The target is coenzyme PQQ synthesis protein D (PqqD) from Streptococcaceae.

Target sequence: MKNHFTIKGKRDFVVDKIDDEFIGYDRLDLEYYSFDDIGAEILYCISKNFSLDKIIEVIQEEYDVTYDDCKKAIVHFLEETPILHIIYANLIKSDIYLYLKPFREAL

Starting minibinder sequence: GPSRRFSSSAEFLEHQFGPDRAMRRYKIDLAAFSGEQRAELDRLIGSDRPDDQFAIAAFLKSLQ

Co-folded model of the target and the binder:
Amino acid sequence: MKNHFTIKGKRDFVVDKIDDEFIGYDRLDLEYYSFDDIGAEILYCISKNFSLDKIIEVIQEEYDVTYDDCKKAIVHFLEETPILHIIYANLIKSDIYLYLKPFREAL
Amino acid sequence: GPSRRFSSSAEFLEHQFGPDRAMRRYKIDLAAFSGEQRAELDRLIGSDRPDDQFAIAAFLKSLQ
Repeated sequence: MKNHFTIKGKRDFVVDKIDDEFIGYDRLDLEYYSFDDIGAEILYCISKNFSLDKIIEVIQEEYDVTYDDCKKAIVHFLEETPILHIIYANLIKSDIYLYLKPFREAL
Repeated sequence: GPSRRFSSSAEFLEHQFGPDRAMRRYKIDLAAFSGEQRAELDRLIGSDRPDDQFAIAAFLKSLQ
């Protein structure tokens, strides 16, 4: 996993690992964020516009987790993330948005 | 792989959904910045050099 990367979009979101903690920031909101290795792995995969299946595959290489539990965790992480509005264009490109509210309820 | 952090799906879900494990938000209080700190942040954000863009995280963390 990369220790620093940028999620490119209409607003760039920059991530860097400092001391064992990942820090992400976006200057427009005057806010920054901290998150762990799993959150950073998900965001790195989103920066590459990976599909949900590809992200699950990447995480399963690092963790002993079932496909269904991994999928639940990724969906929960994305639905609860305070940066959803920043990364939403990437989720559209990857078709991940279809697995999030409200679209998953229409399936 | 053999470097895995958890031994079961239940441990993975507990880690991912536990308090403060997914993502924590912090506000940047510009009123607490000196003029020099504001100028440095503005320089880092406006720079197109990759090293400067990645230095922002260290700068923000140092203000905590």

Every structure and effect described here comes from a computer prediction of the interface, not from measurement.

Suppose S9L is introduced into the starting binder, the initial reference, where S9 in helix 1 hydrogen-bonds to target D69 and the backbone of T66. What happens to predicted binding?

Probably little changes. The candidate cannot be placed reliably on the target, so its contacts offer no explanation. The reference stays.

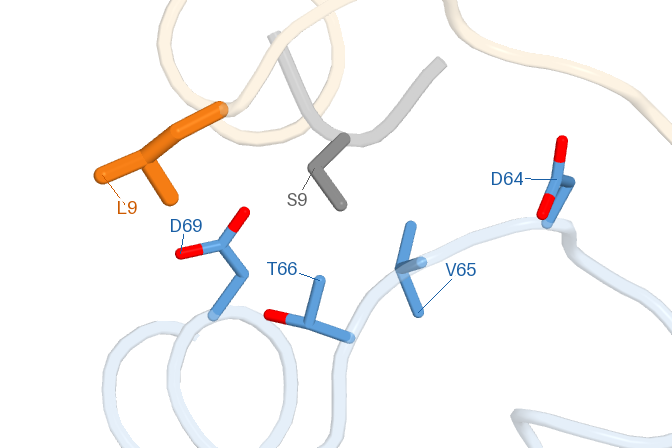
S9L near target D64, V65, T66 and D69, with the old side chain gray, the new one orange and target residues blue. Only one of the repeated predictions is pictured each time, with dashes for its possible hydrogen bonds; the discussion ignores those that don't recur across predictions.

Binder F6, in a loop, rests against target I38 and Y63. Is predicted binding preserved in the F6Y candidate?

Yes, essentially, and the reference is unchanged. Tyrosine keeps both partners, and binder S9 gains contact with target V65. The shared aromatic ring probably does the same job with or without a hydroxyl.

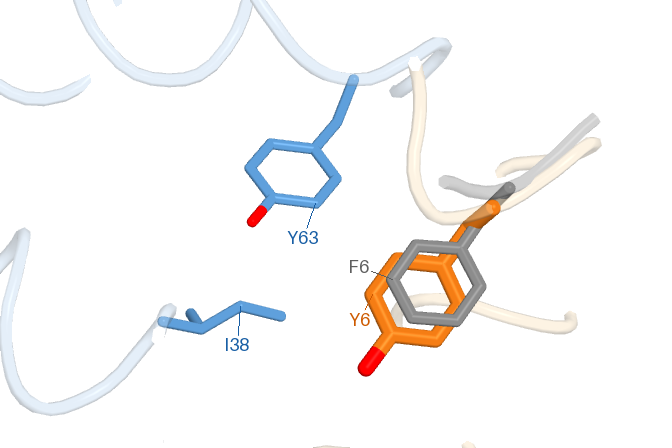
F6Y beside target I38 and Y63.

Binder loop residue I28 lies against target L30, E31 and Y32 and shares a backbone hydrogen bond with that L30, while I45 in helix 2 touches target R27. Do I28S and I45D together strengthen predicted binding?

No, it gets weaker, and the pair is dropped. No dependable pose emerges. Both replacements trade a hydrophobic side chain for a polar one, which may cost packing, but their effects cannot be separated here.

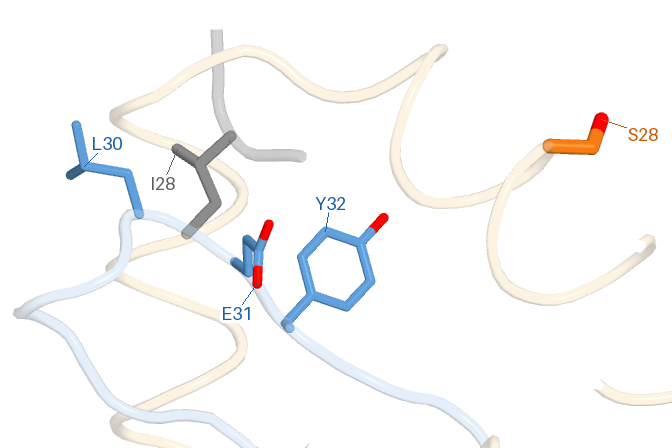
I28S with target L30, E31 and Y32, the candidate laid onto the reference's pose.

True or false: S9R, replacing the serine that hydrogen-bonds to target T66 and D69, weakens predicted binding.

False; it barely shifts, and S9 stays. Arginine gives up those hydrogen bonds and forms a salt bridge with target D69, but also approaches the positive K72. Gains and losses may cancel, though the similar result with leucine suggests the position is simply tolerant.

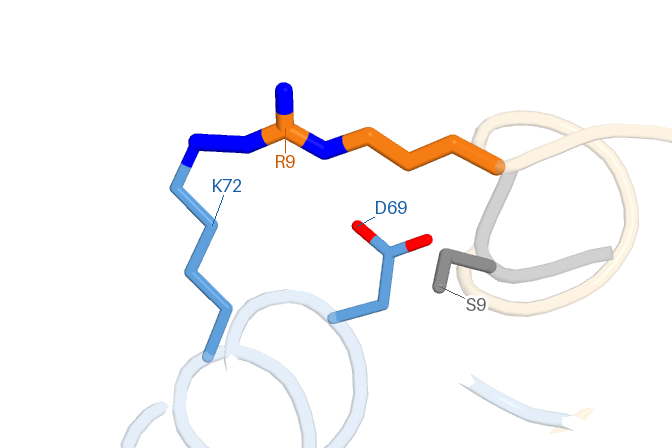
S9R with target D69 and K72, the old binder laid onto the new pose.

Binder G46, in a loop, only grazes target R27. What is the predicted effect of G46Y on binding?

Neutral, so it is not adopted. Tyrosine makes similarly faint contact with R27, suggesting that the added ring finds little to hold.

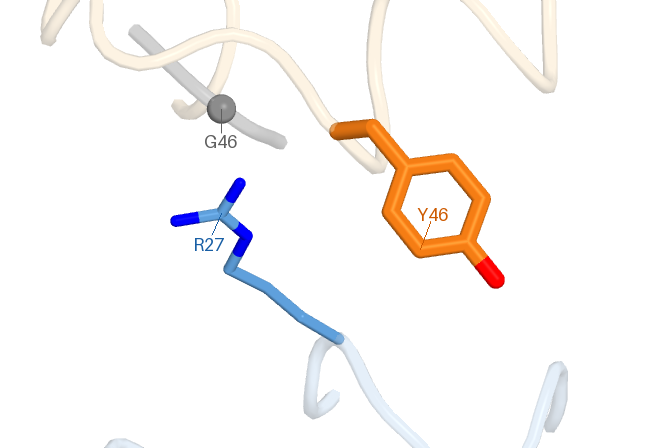
G46Y near target R27.

Suppose I28G removes the binder side chain that lies against target L30, E31 and Y32. What is expected to happen to binding?

It probably weakens, and I28 stays. The model gives no reliable arrangement to inspect. Glycine offers no side chain for packing and adds flexibility, which may loosen the backbone pairing just past the binder's strand.

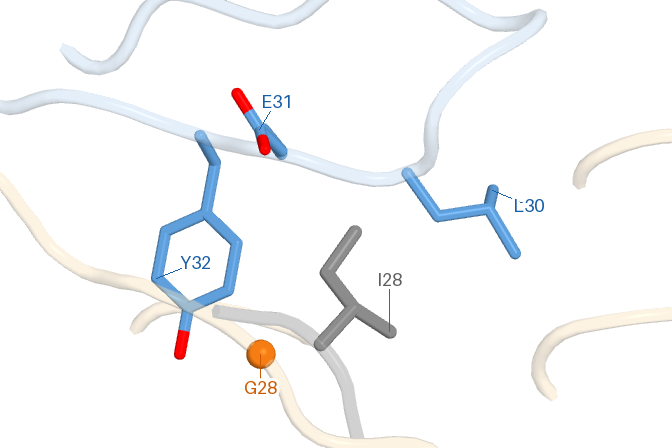
I28G beside target L30, E31 and Y32.

Binder I56, in helix 3, contacts target Y25. Is predicted binding preserved in the I56M candidate?

It is preserved and improved, and this candidate becomes the reference. Methionine still meets Y25, and its flexible, unbranched chain may fit the ring better. Contacts also shift elsewhere, including a new backbone hydrogen bond between binder A22 and target D36, so the cause need not be local.

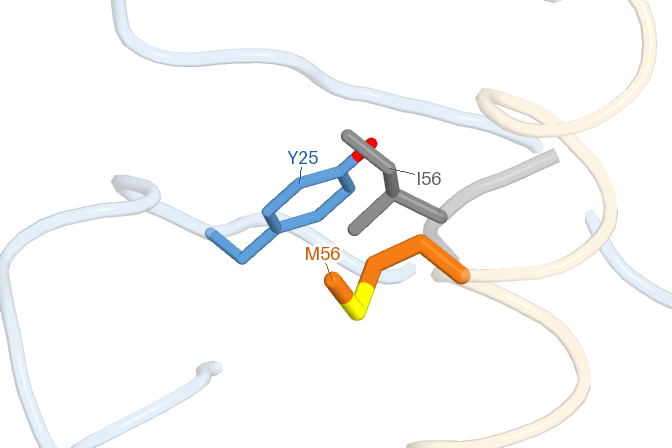
I56M beside target Y25.

Binder loop residue A22 pairs its backbone with target D36 and touches F77. Binder strand residue Y26 pairs its backbone with target Y32 and lies along Y32, Y33 and S34. Do A22H and Y26V together strengthen modelled binding?

No, it gets weaker, and neither is kept. The pose is too uncertain to read. Histidine might crowd the loop, or valine might cover too little of the target's strand, but neither can be singled out.

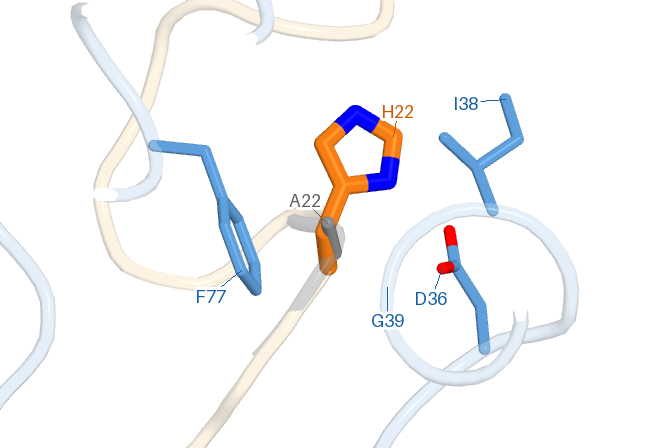
A22H near target D36, I38, G39 and F77.

Binder Q16, in helix 1, touches target A73, and binder K27, in the strand, forms a salt bridge with target E31. True or false: Q16E with K27R weakens predicted binding.

False; it hardly moves, and the reference stands. E16 reaches target I38 as well as A73, while R27 loses the salt bridge and only brushes target L30 and E31. The replacements may offset each other, or each may matter little.

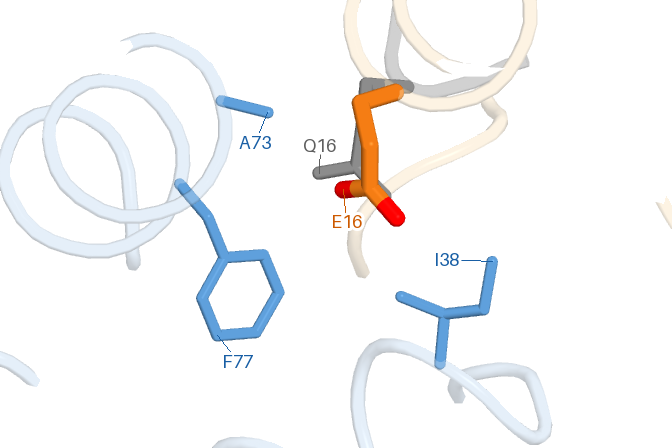
Q16E near target I38, A73 and F77.

Binder loop residue R21 has only marginal contact with target D36. How is R21K predicted to affect binding?

Neutrally, and R21 remains. Lysine keeps both the positive charge and the marginal contact, so the target probably sees little difference.

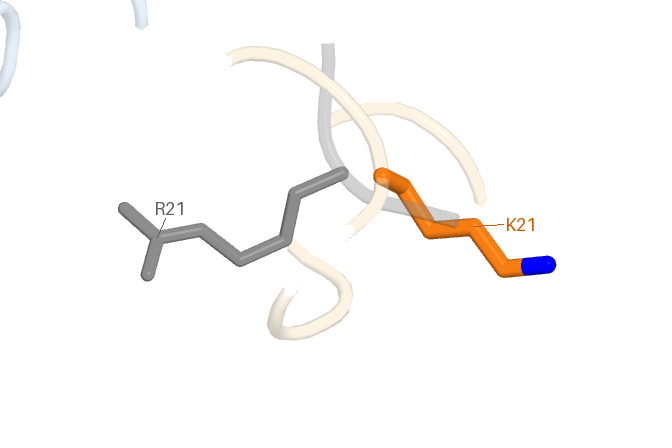
R21K, with no target residue close enough to be drawn.

Suppose R4F replaces a binder loop arginine that now just skims target Y63. What happens to predicted binding?

Probably very little, and the reference holds. Phenylalanine finds no consistent partner on the target, which suggests that this position contributes little.

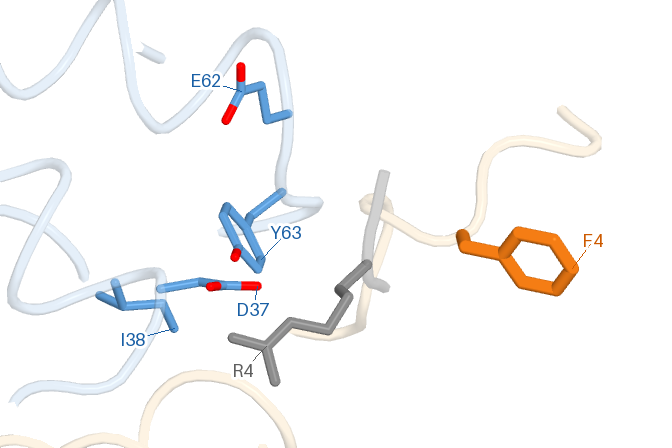
R4F with target D37, I38, E62 and Y63.

Binder I28 still contacts target L30, E31 and Y32. Is predicted binding preserved in the I28T candidate?

No, it is reduced, and isoleucine stays. Threonine touches target L30 and hydrogen-bonds to its backbone, but loses E31 and Y32. Together with the glycine result, and consistent with the serine-containing pair, this suggests that the site needs hydrophobic bulk that a smaller branched side chain cannot supply.

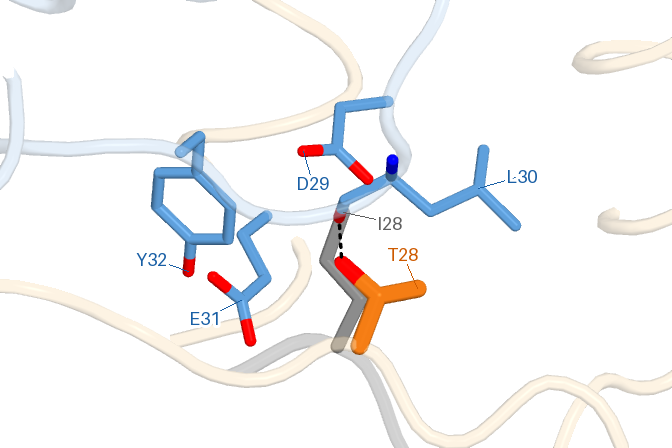
I28T beside target D29, L30, E31 and Y32.

Binder loop residue M23 contacts target Y33, F35, F77, T81, P82 and I83, while F54 in helix 3 touches target H4 and D16. Do M23A and F54Q together strengthen predicted binding?

Yes, by a large margin, and both enter the reference. A23 retains only target F35 and P82, while Q54 touches target D16 and makes a backbone hydrogen bond to it. Binder R21 gains a salt bridge with target D36 as binder H15 and A22 lose their hydrogen bonds to that residue. Alanine may let the loop settle differently, and glutamine may suit the polar surface around D16 better than phenylalanine does. Neither replacement can be credited alone.

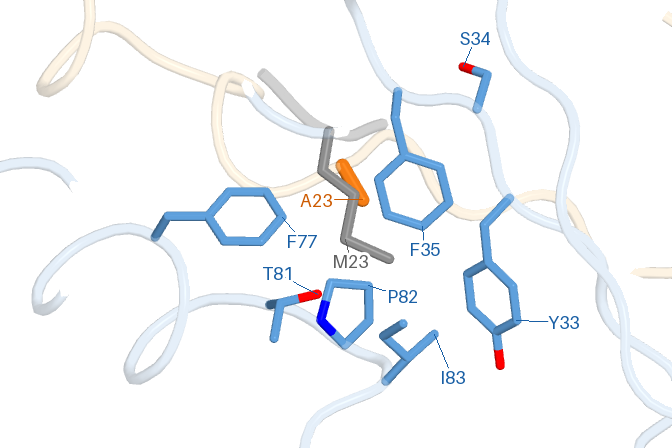
M23A among target Y33, S34, F35, F77, T81, P82 and I83.

Binder L41, in helix 2, has no consistent contact with the target. True or false: L41Y weakens predicted binding.

False; the candidate is predicted to bind more strongly and becomes the reference. Tyrosine just reaches target L30, and binder A57 gains contact with target D16. These small changes do not clearly explain the improvement.

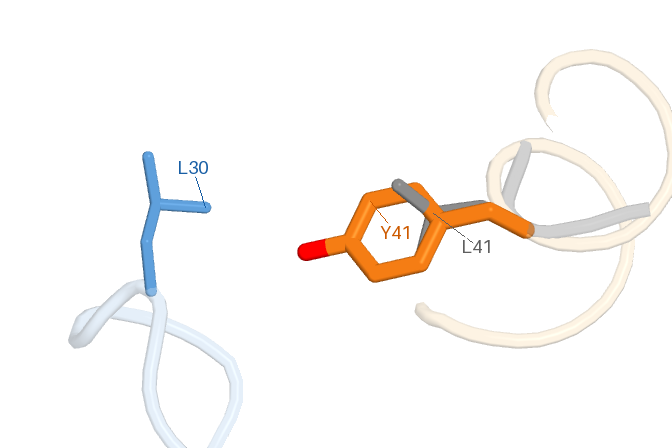
L41Y near target L30.

Binder Q53, in helix 3, hydrogen-bonds to target H4 and rests against H4 and V14. What is the predicted effect of Q53Y on binding?

Negative, so Q53 stays. Tyrosine keeps both neighbors but loses the hydrogen bond. That polar interaction seems to matter more than added bulk, and a new hydrogen bond from binder Q64 to target E21 does not make up the difference.

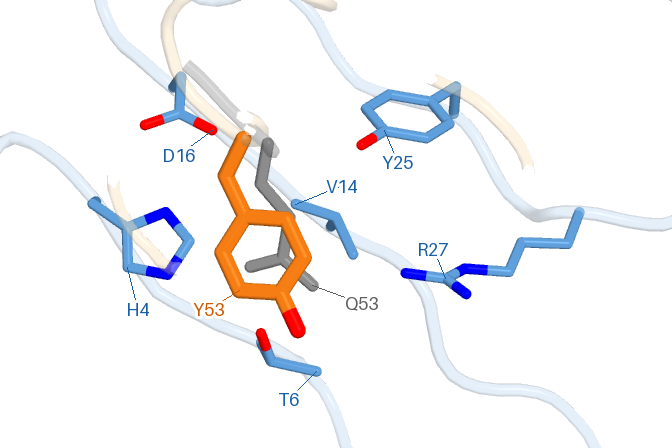
Q53Y with target H4, T6, V14, D16, Y25 and R27.

Suppose Q54E is introduced in helix 3, where the glutamine now only brushes target D16 and I18. What happens to modelled binding?

Probably little changes, and Q54 is retained. Glutamate sits against D16 with no evident penalty for the like charges, perhaps because its carboxylate can face the solvent.

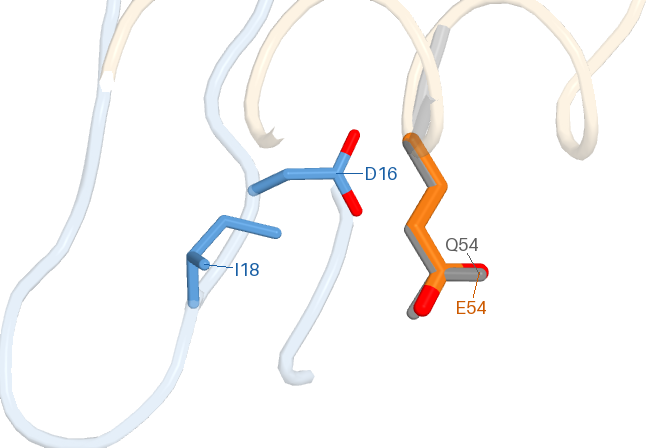
Q54E beside target D16 and I18.

Binder loop residue F6 spans target I38 and Y63. Is predicted binding preserved in the F6L candidate?

No, it is reduced, and F6 stays. Leucine keeps Y63 but loses I38, while binder L13 slips away from target K72 and A73. Since tyrosine is tolerated here, an aromatic ring probably provides the reach to cover both partners.

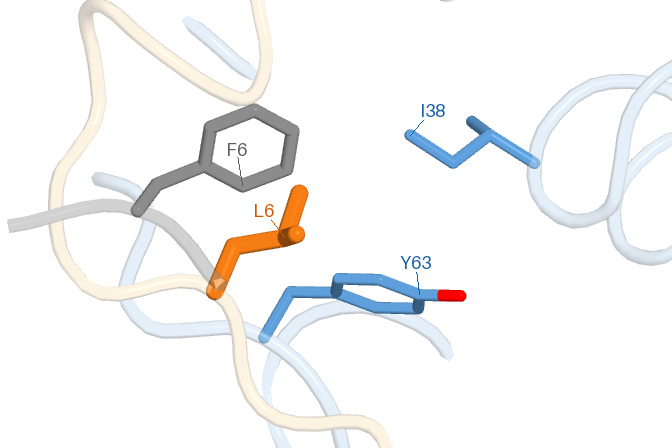
F6L beside target I38 and Y63.

Binder loop residue R21 now forms a salt bridge with target D36. Does R21Y strengthen predicted binding?

No, it gets weaker, and arginine is kept. Tyrosine loses the salt bridge and touches target H76 instead, while binder A22 loses its hold on target T81. A positive charge seems useful here. The neutral lysine result fits that reading, although it comes from a reference without the salt bridge.

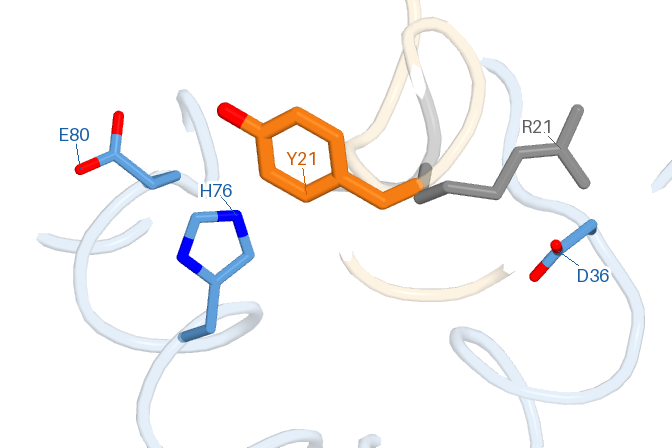
R21Y with target D36, H76 and E80.

Binder loop residue S8 lightly touches target D64, and Q16 in helix 1 lies against target I38 and A73. True or false: S8A with Q16N weakens predicted binding.

True, and neither is carried forward. A8 only grazes target D69, and N16 leaves both former partners for a faint contact with target D36. Binder F6 also loses target I38. Asparagine may be too short, given that glutamate keeps those contacts, but S8A could contribute too.

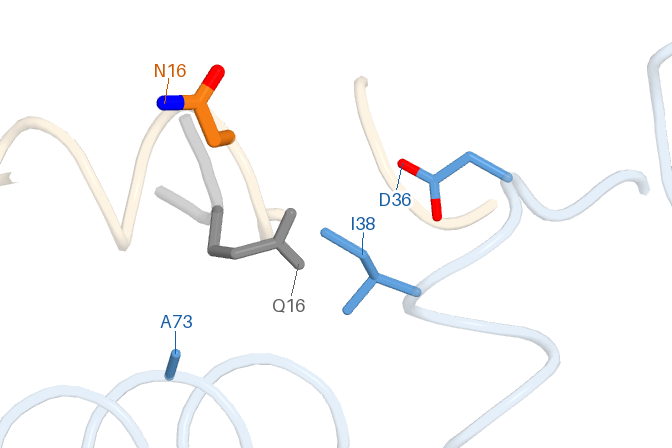
Q16N near target D36, I38 and A73.

The best design overall carries M23A, L41Y, F54Q and I56M. It is predicted to bind far better than the starting binder, and its interface is modelled with confidence.

Final sequence: GPSRRFSSSAEFLEHQFGPDRAARRYKIDLAAFSGEQRAEYDRLIGSDRPDDQQAMAAFLKSLQ

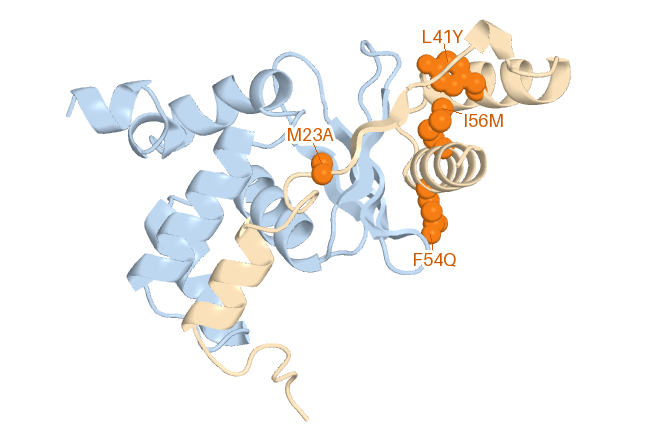
The whole final complex, with the target pale blue, the binder pale orange and side chains that differ from the start as orange spheres.

The predictions favor a binder that pairs its backbone with the target's L30 to S34 stretch, here through binder R24, Y26 and I28, with a bulky hydrophobic side chain at position 28. They also favor an aromatic ring at binder position 6 against target I38 and Y63, a positive charge at 21 near target D36, and a hydrogen-bonding glutamine at 53 facing target H4. Methionine is preferred to isoleucine at 56 against target Y25, as is tyrosine to leucine at 41, for less clear reasons. Alanine at 23 and glutamine at 54 are favored as a pair. Binder F12, L13, A57 and L60 supply further hydrophobic contact, though no candidate tests them.

The predictions argue against small or polar residues at binder position 28, leucine at 6, and tyrosine at 21 or 53. They also disfavor A22H with Y26V, and S8A with Q16N, as combinations. Binder positions 4, 9 and 46 tolerate the replacements tried but show no predicted gain from them.